A lone tyrosine, sharing a patch of surface with an isoleucine-rich strand and several charged side chains, marked the site on our target, the putative 8-oxo-dGTP diphosphatase YtkD from Clostridia.

The target sequence was: MVKFYDSVDDSLLKFAVIFAMYDGKYIFCKHKQRDTFEIPGGHREENETIDDTAKRELYEETGAVDFEIEPVGVYSVTEKDNFNGAETFGMLYYANIRSFETELHSEIEKIIITDKVPENWTYPTIQPDIFQYVLNYLKKERMI

The starting design, a 91-residue minibinder, was: VLIETGTAPSASDALLAALRAFRQWLRDNGYDEDAIISIVIDPQARDEDGNPRAYLYRNPDFDDEDSKTTLRLRRRDDGTYVFRLSPDDDQ

None of these binders was made or tested, so every structure and binding effect is a prediction. The binder met the target with its first helix, its second strand and nearby loops. Each variant put substitutions into the best binder so far, the current lead.

The first variant combined p.Ala11Phe and p.Asp63Asn. On the helix, Ala11 had only grazed target Thr102, while the loop residue Asp63 sat near target Asp35. Once both were made, the binder was predicted to grip more tightly than the starting design, and it became the current lead. Phe11 rested against target Thr102, as did binder Pro52, and binder Arg46 hydrogen-bonded to it. Asn63 had no lasting contact. Better packing, relief of repulsion between acids, or both may have helped.

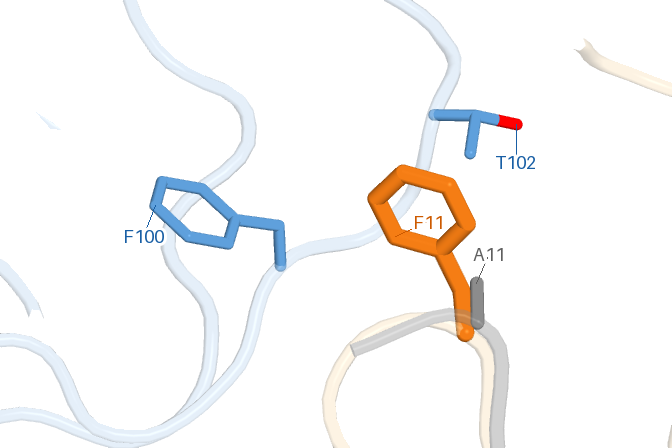
Here is p.Ala11Phe beside target Phe100 and Thr102, with the old side chain gray, the new one orange and target residues blue. Here and below, any dashes link polar atoms that lie close in one sampled model; the text follows the consensus of the predictions, so the two can differ.

Next came p.Ser12Thr and p.Val40Thr. Helix residue Ser12 had touched target Ser99 and hydrogen-bonded to target Tyr22 and Phe100, while strand residue Val40 lay against target Lys110 and Ile112. The predicted effect on binding was strongly unfavorable. No reliable bound arrangement emerged, so there were no new contacts to explain why.

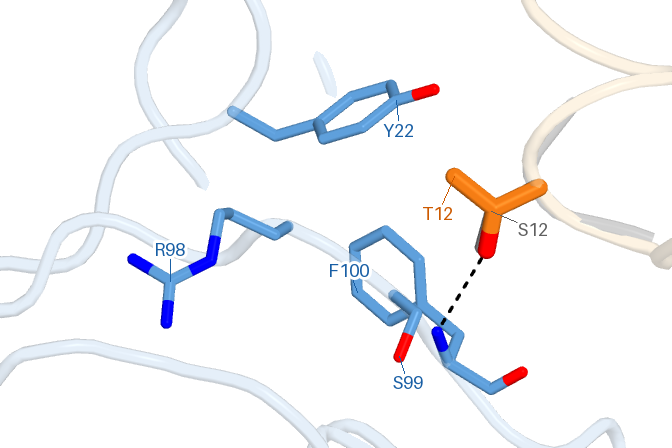
This view shows p.Ser12Thr with target Tyr22, Arg98, Ser99 and Phe100.

Another variant paired p.Ile37Phe with p.Ile39Asn. Loop residue Ile37 had brushed target Lys25 and residues 113 to 115, and strand residue Ile39 met target Ile113 through both backbone and side chain. As long as these were included, the binder was expected to fall far short of the current lead. Phe37 leaned on target Lys25. Asn39 kept the backbone hydrogen bond but lost the packing, suggesting that a polar amide was a poor partner for isoleucine. The helix also lost its packing against target Tyr22.

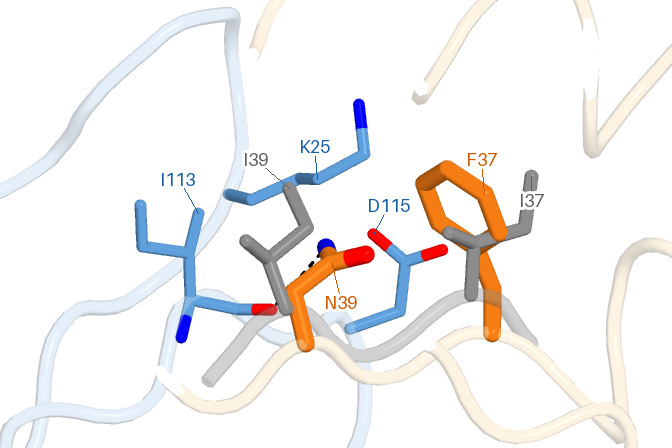
Here are p.Ile39Asn and p.Ile37Phe with target Lys25, Ile113 and Asp115.

Then came p.Arg23Glu and p.Ile36Val. On the helix, Arg23 had held its positive charge near target Lys25, and loop residue Ile36 lay against target Lys116. So modified, the binder was predicted to bind more readily, and it took over as the current lead. Glu23 formed a salt bridge with target Lys25, despite lying near target Asp23, which now paired with binder Arg20. Val36 made only glancing contact, and binder Ser12 and Leu16 loosened from target Tyr22. Removing the repulsion between positive charges plausibly outweighed those losses.

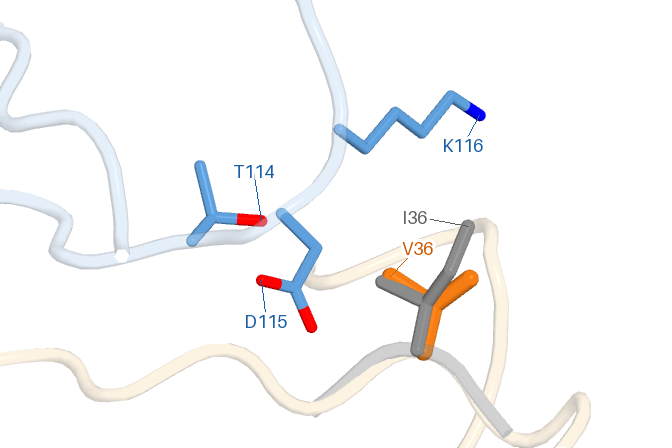
This is p.Ile36Val beside target Thr114, Asp115 and Lys116.

The next variant carried p.Glu23Arg, p.Arg53Lys and p.Tyr55Phe. Glu23 had bridged to target Lys25, while the other two, on the binder's third strand, had no stable target contact. In the prediction, the trio likely disfavored complex formation. Positions 53 and 55 stayed uninvolved, Arg23 again faced target Lys25, and binder Arg20 lost its salt bridge. Although the loosened helix contacts returned, renewed repulsion seemed to matter more.

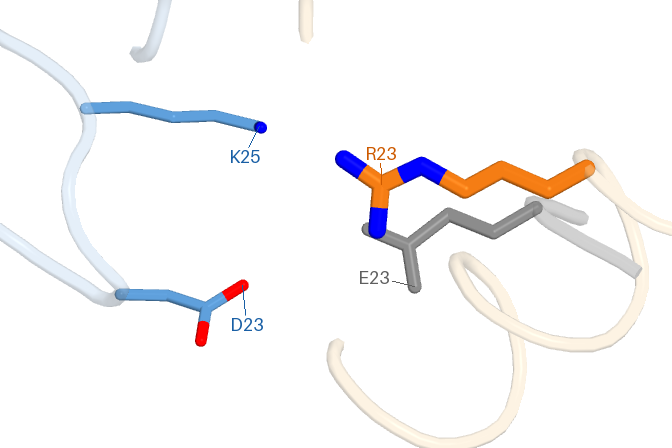
Here is p.Glu23Arg near target Asp23 and Lys25.

We then had p.Leu15Gln, p.Ser38Tyr and p.Ile39Lys. Helix residue Leu15 had touched target Tyr22; on the strand, Ser38 hydrogen-bonded to target Thr114 and Ile39 paired with target Ile113. Once these were made, the modelled grip was far looser. The binder shifted: Gln15 met target Phe100, Tyr38 lay on target Phe37 and Ile112, and Lys39 paired with target Ile111. The strand had apparently slipped out of register, though no single substitution could be blamed.

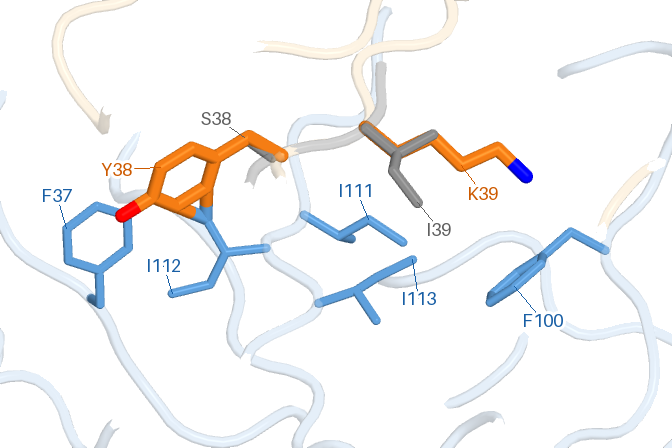
With the old binder laid onto the new pose, p.Ile39Lys and p.Ser38Tyr appear beside target Phe37, Phe100 and Ile111 to Ile113.

Another set was p.Phe11Tyr, p.Asp42Asn and p.Arg46Met. Phe11 and loop residue Arg46 had both engaged target Thr102, while Asp42 touched target Lys110 near target Glu109. The computed effect on binding was unfavorable. Tyr11 and Asn42 kept their packing, but Met46 left the interface. Methionine cannot replace arginine's hydrogen bond, which may account for part of the cost.

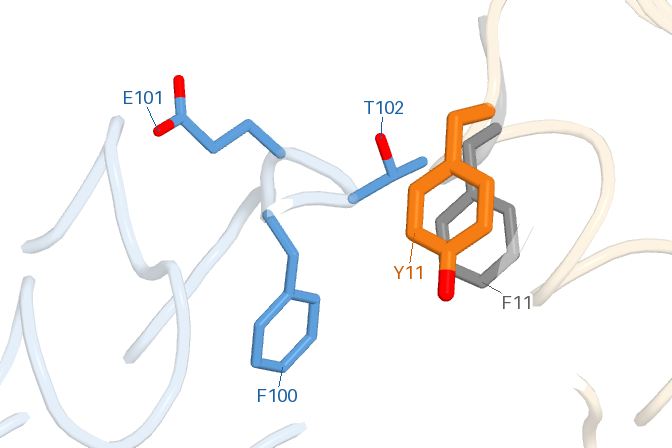
This view shows p.Phe11Tyr with target Phe100, Glu101 and Thr102.

The substitutions p.Gln44Arg and p.Thr69Ser fell in a loop and the fourth strand, where neither old residue had a lasting target contact. With both included, the binder was expected to track the current lead closely, and they were not kept. Neither new side chain engaged the target, which probably explained the indifference.

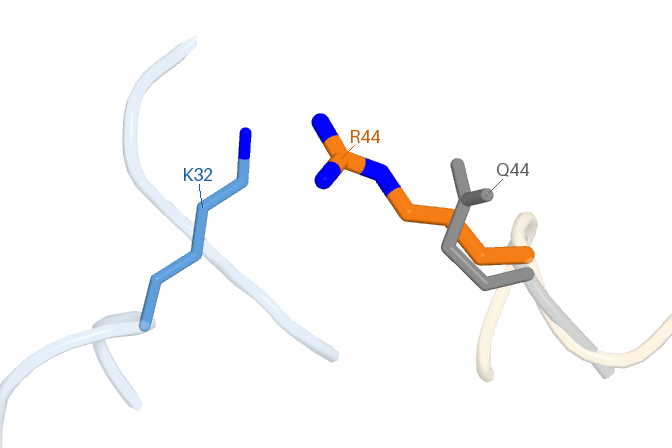
Here is p.Gln44Arg with target Lys32.

Next were p.Glu23Gln, p.Ile41Ala and p.Phe62Tyr. Glu23 had bridged to target Lys25, strand residue Ile41 paired with and packed against target Ile111, and loop residue Phe62 covered target Phe37 and Ile112. Thus altered, the binder bound far less readily in the prediction. Gln23 lost the salt bridge, while Ala41 and Tyr62 kept the old partners. Alanine buries much less surface than isoleucine, so thinner packing was one possible cause.

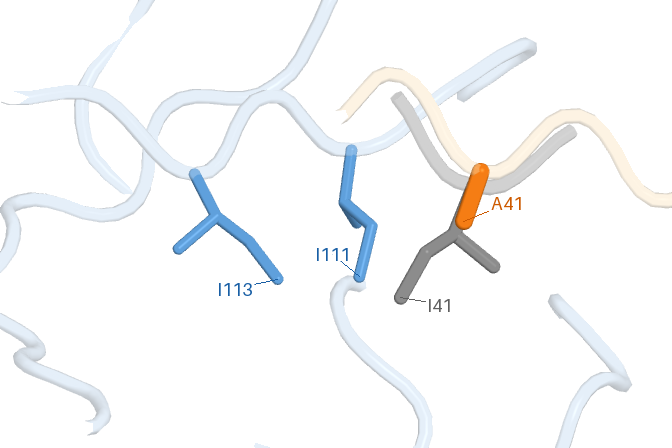
This is p.Ile41Ala beside target Ile111 and Ile113.

On the helix came p.Ser12Thr and p.Arg20Tyr. Ser12 had touched target Ser99 and hydrogen-bonded to the backbone of target Phe100, while Arg20 bridged to target Asp23. As modelled, the pair likely disfavored complex formation. Thr12 kept serine's contacts and added target Tyr22, but Tyr20 hardly reached target Asp23. The lost salt bridge may have hurt, although threonine had now appeared in two poorer variants and might also have fitted awkwardly.

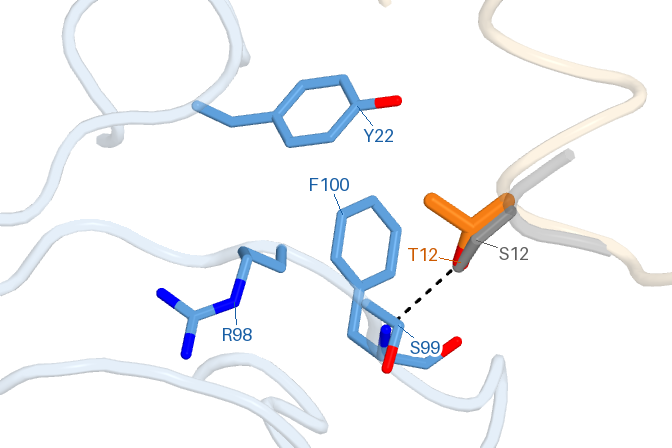
Here p.Ser12Thr sits among target Tyr22, Arg98, Ser99 and Phe100.

The following variant joined p.Leu16Ile, p.Pro43Lys and p.Phe62Tyr. Helix residue Leu16 had skimmed target Tyr22 and Asp23, loop residue Pro43 touched target Leu104, and Phe62 lay on target Phe37 and Ile112. Once these were made, the predicted grip was about as tight as before, and the current lead stayed. Ile16 packed more closely and Tyr62 kept its partners. Lys43 gained a backbone hydrogen bond to target Glu109 but approached target Lys32, so repulsion may have offset the gains.

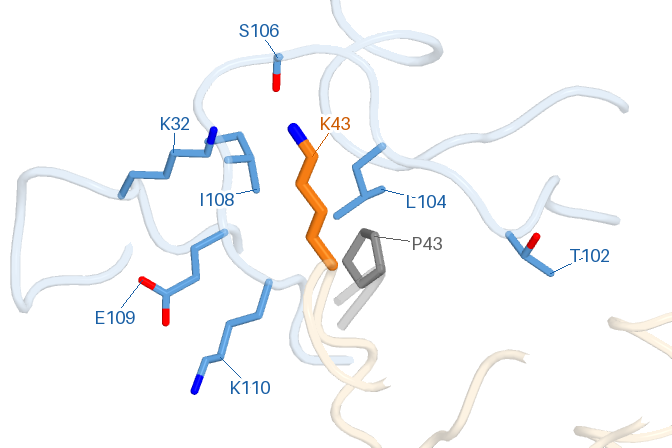
This view shows p.Pro43Lys with target residues including Lys32, Leu104 and Glu109.

Then came p.Phe11Pro and p.Ala17Asp, both on the helix. Phe11 had rested on target Thr102, while Ala17 had no steady partner. The predicted effect on binding was heavily unfavorable. Pro11 scarcely reached the target, Asp17 stayed uninvolved, and binder Leu15 lost target Tyr22. Proline lacks both the aromatic surface and a backbone amide hydrogen, so it may have weakened the packing and disturbed the helix.

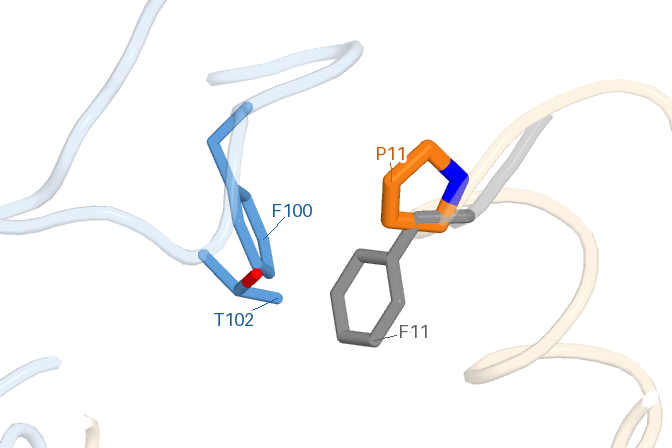
Here is p.Phe11Pro beside target Phe100 and Thr102.

Two loop prolines changed in p.Pro43Met and p.Pro52Asn. They had touched target Leu104 and Thr102, respectively. As long as both substitutions were included, the binder was expected to underperform the current lead. Yet Met43 reached further, onto target Thr102, Lys110 and Ile111, and made a backbone hydrogen bond with target Glu109, while Asn52 kept its partner. Binder Asp42 did lose target Lys110, but the contacts hardly explained the result; lost loop rigidity was one possibility.

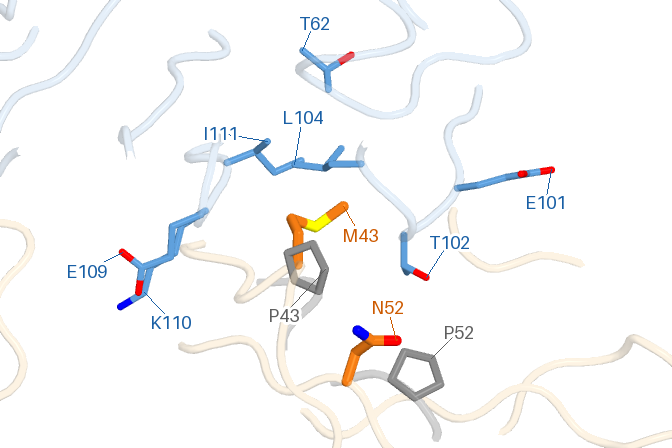
These are p.Pro43Met and p.Pro52Asn with target residues including Thr102, Leu104 and Glu109 to Ile111.

Next came p.Val36Ile and p.Ile41Ala. Val36 had grazed target residues 114 to 116, and Ile41 had lain against target Ile111. So changed, the binder was predicted to bind far less readily. Ile36 regained target Lys116, and Ala41 kept its backbone pairing and contact with target Ile111. Both variants containing Ala41 had now fared very poorly, suggesting that hydrophobic bulk mattered there, though neither isolated it.

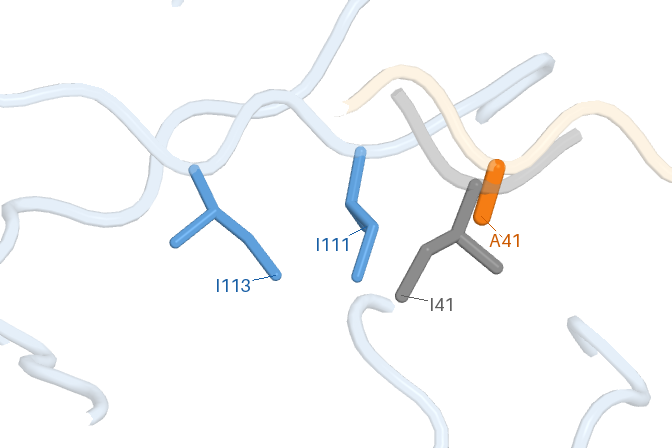
Here p.Ile41Ala faces target Ile111 and Ile113.

Another helix variant carried p.Leu16Lys and p.Leu19Phe. Leu16 had brushed target Tyr22 and Asp23, and Leu19 rested on the latter. By prediction, the pair likely disfavored complex formation, and strongly. Lys16 met target Tyr22 and Phe19 met target Lys25, while binder Ile37 and Ile39 lost their packing against target Lys25 and Ile113. The larger ring may have crowded those neighbors away.

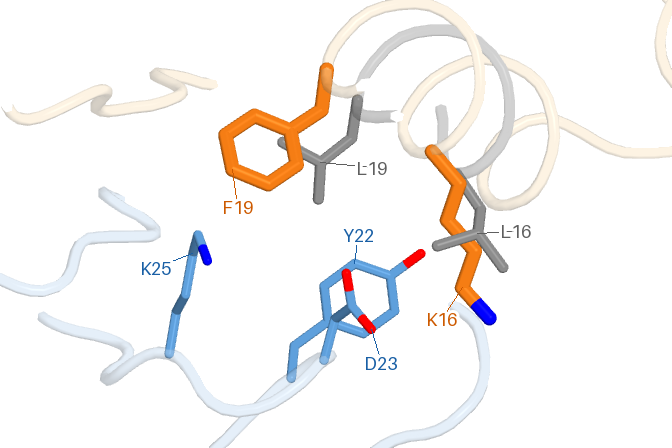
This view shows p.Leu19Phe and p.Leu16Lys with target Tyr22, Asp23 and Lys25.

Three acids changed in p.Glu23Ala, p.Asp42Glu and p.Asp61Ser. Glu23 had bridged to target Lys25, Asp42 touched target Lys110 near target Glu109, and loop residue Asp61 had no stable partner. Once these were made, the modelled grip was about the same, and they were set aside. Glu42 behaved like aspartate, while Ala23 and Ser61 made no lasting contact. The salt bridge thus seemed dispensable, perhaps because repulsion from target Asp23 vanished with it.

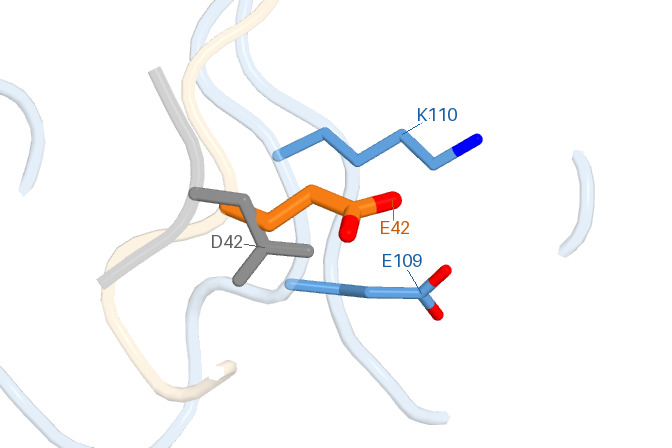
This is p.Asp42Glu beside target Glu109 and Lys110.

We then had p.Ile39Val and p.Pro52Asp. Ile39 had packed against target Ile113, and Pro52 against target Thr102. The computed effect on binding was unfavorable. Val39 kept the backbone hydrogen bond but, one carbon smaller, lost the packing, and Asp52 only skimmed its partner. Either loss could have been responsible.

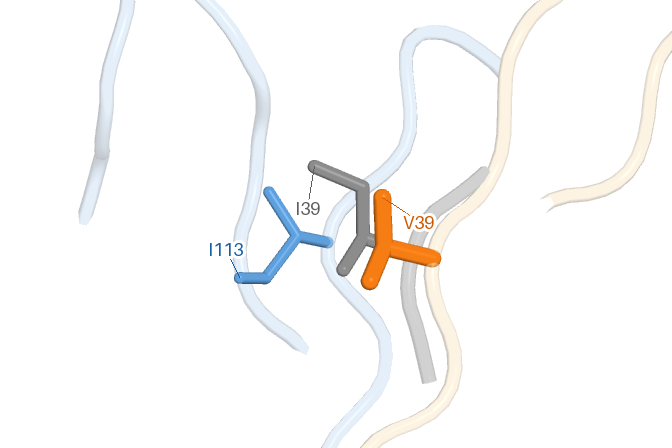
Here is p.Ile39Val opposite target Ile113.

In the loops came p.Ala35Thr, p.Gln44Arg and p.Phe62Ile. Ala35 and Gln44 had no steady partners, while Phe62 lay on target Phe37 and Ile112. As long as all three were included, the binder was expected to outbind the current lead, which it replaced. Thr35 stayed uninvolved, Ile62 retained only target Ile112, and Arg44 formed a salt bridge with target Glu109. That bridge may have helped, but the same arginine had earlier found no partner, so any benefit apparently depended on its companions.

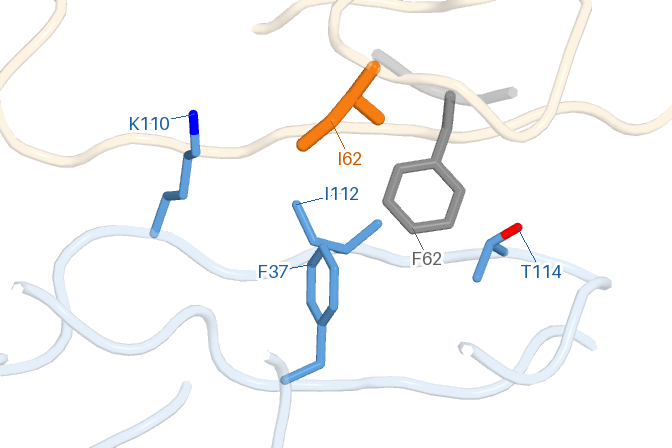
This view shows p.Phe62Ile with target Phe37, Lys110, Ile112 and Thr114.

That variant was the best overall, with a confidently modelled interface and far better predicted binding than the start. It carried p.Ala11Phe, p.Arg23Glu, p.Ala35Thr, p.Ile36Val, p.Gln44Arg, p.Phe62Ile and p.Asp63Asn.

Its sequence was: VLIETGTAPSFSDALLAALRAFEQWLRDNGYDEDTVISIVIDPRARDEDGNPRAYLYRNPDINDEDSKTTLRLRRRDDGTYVFRLSPDDDQ

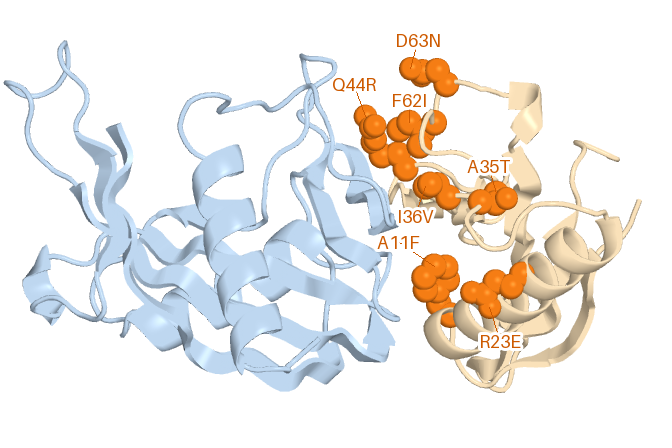
The whole final complex shows the target in pale blue and the binder in pale orange, with side chains that differ from the start as orange spheres.

So what did this target want? Because substitutions always came in groups, the lessons remained inferences. The predictions favored a binder strand paired with target Ile111 and Ile113, with full-sized isoleucines at binder positions 39 and 41, Val40 between them and Ser38 bonded to target Thr114. On the binder's helix, they favored phenylalanine at 11, serine at 12 and leucines at 15 and 19. In its loops, they favored Arg46 and Pro52 at target Thr102, and a hydrophobic residue at 62 against target Ile112.

Around that core, the predictions favored complementary charges: binder Arg20 for target Asp23, binder Arg44 for target Glu109, and glutamate or simply alanine at binder position 23. They argued against a positive charge facing target Lys25, smaller or polar replacements for the strand isoleucines, proline at binder position 11 and, more tentatively, a bulky ring at binder position 19 or an acid beside target Asp35.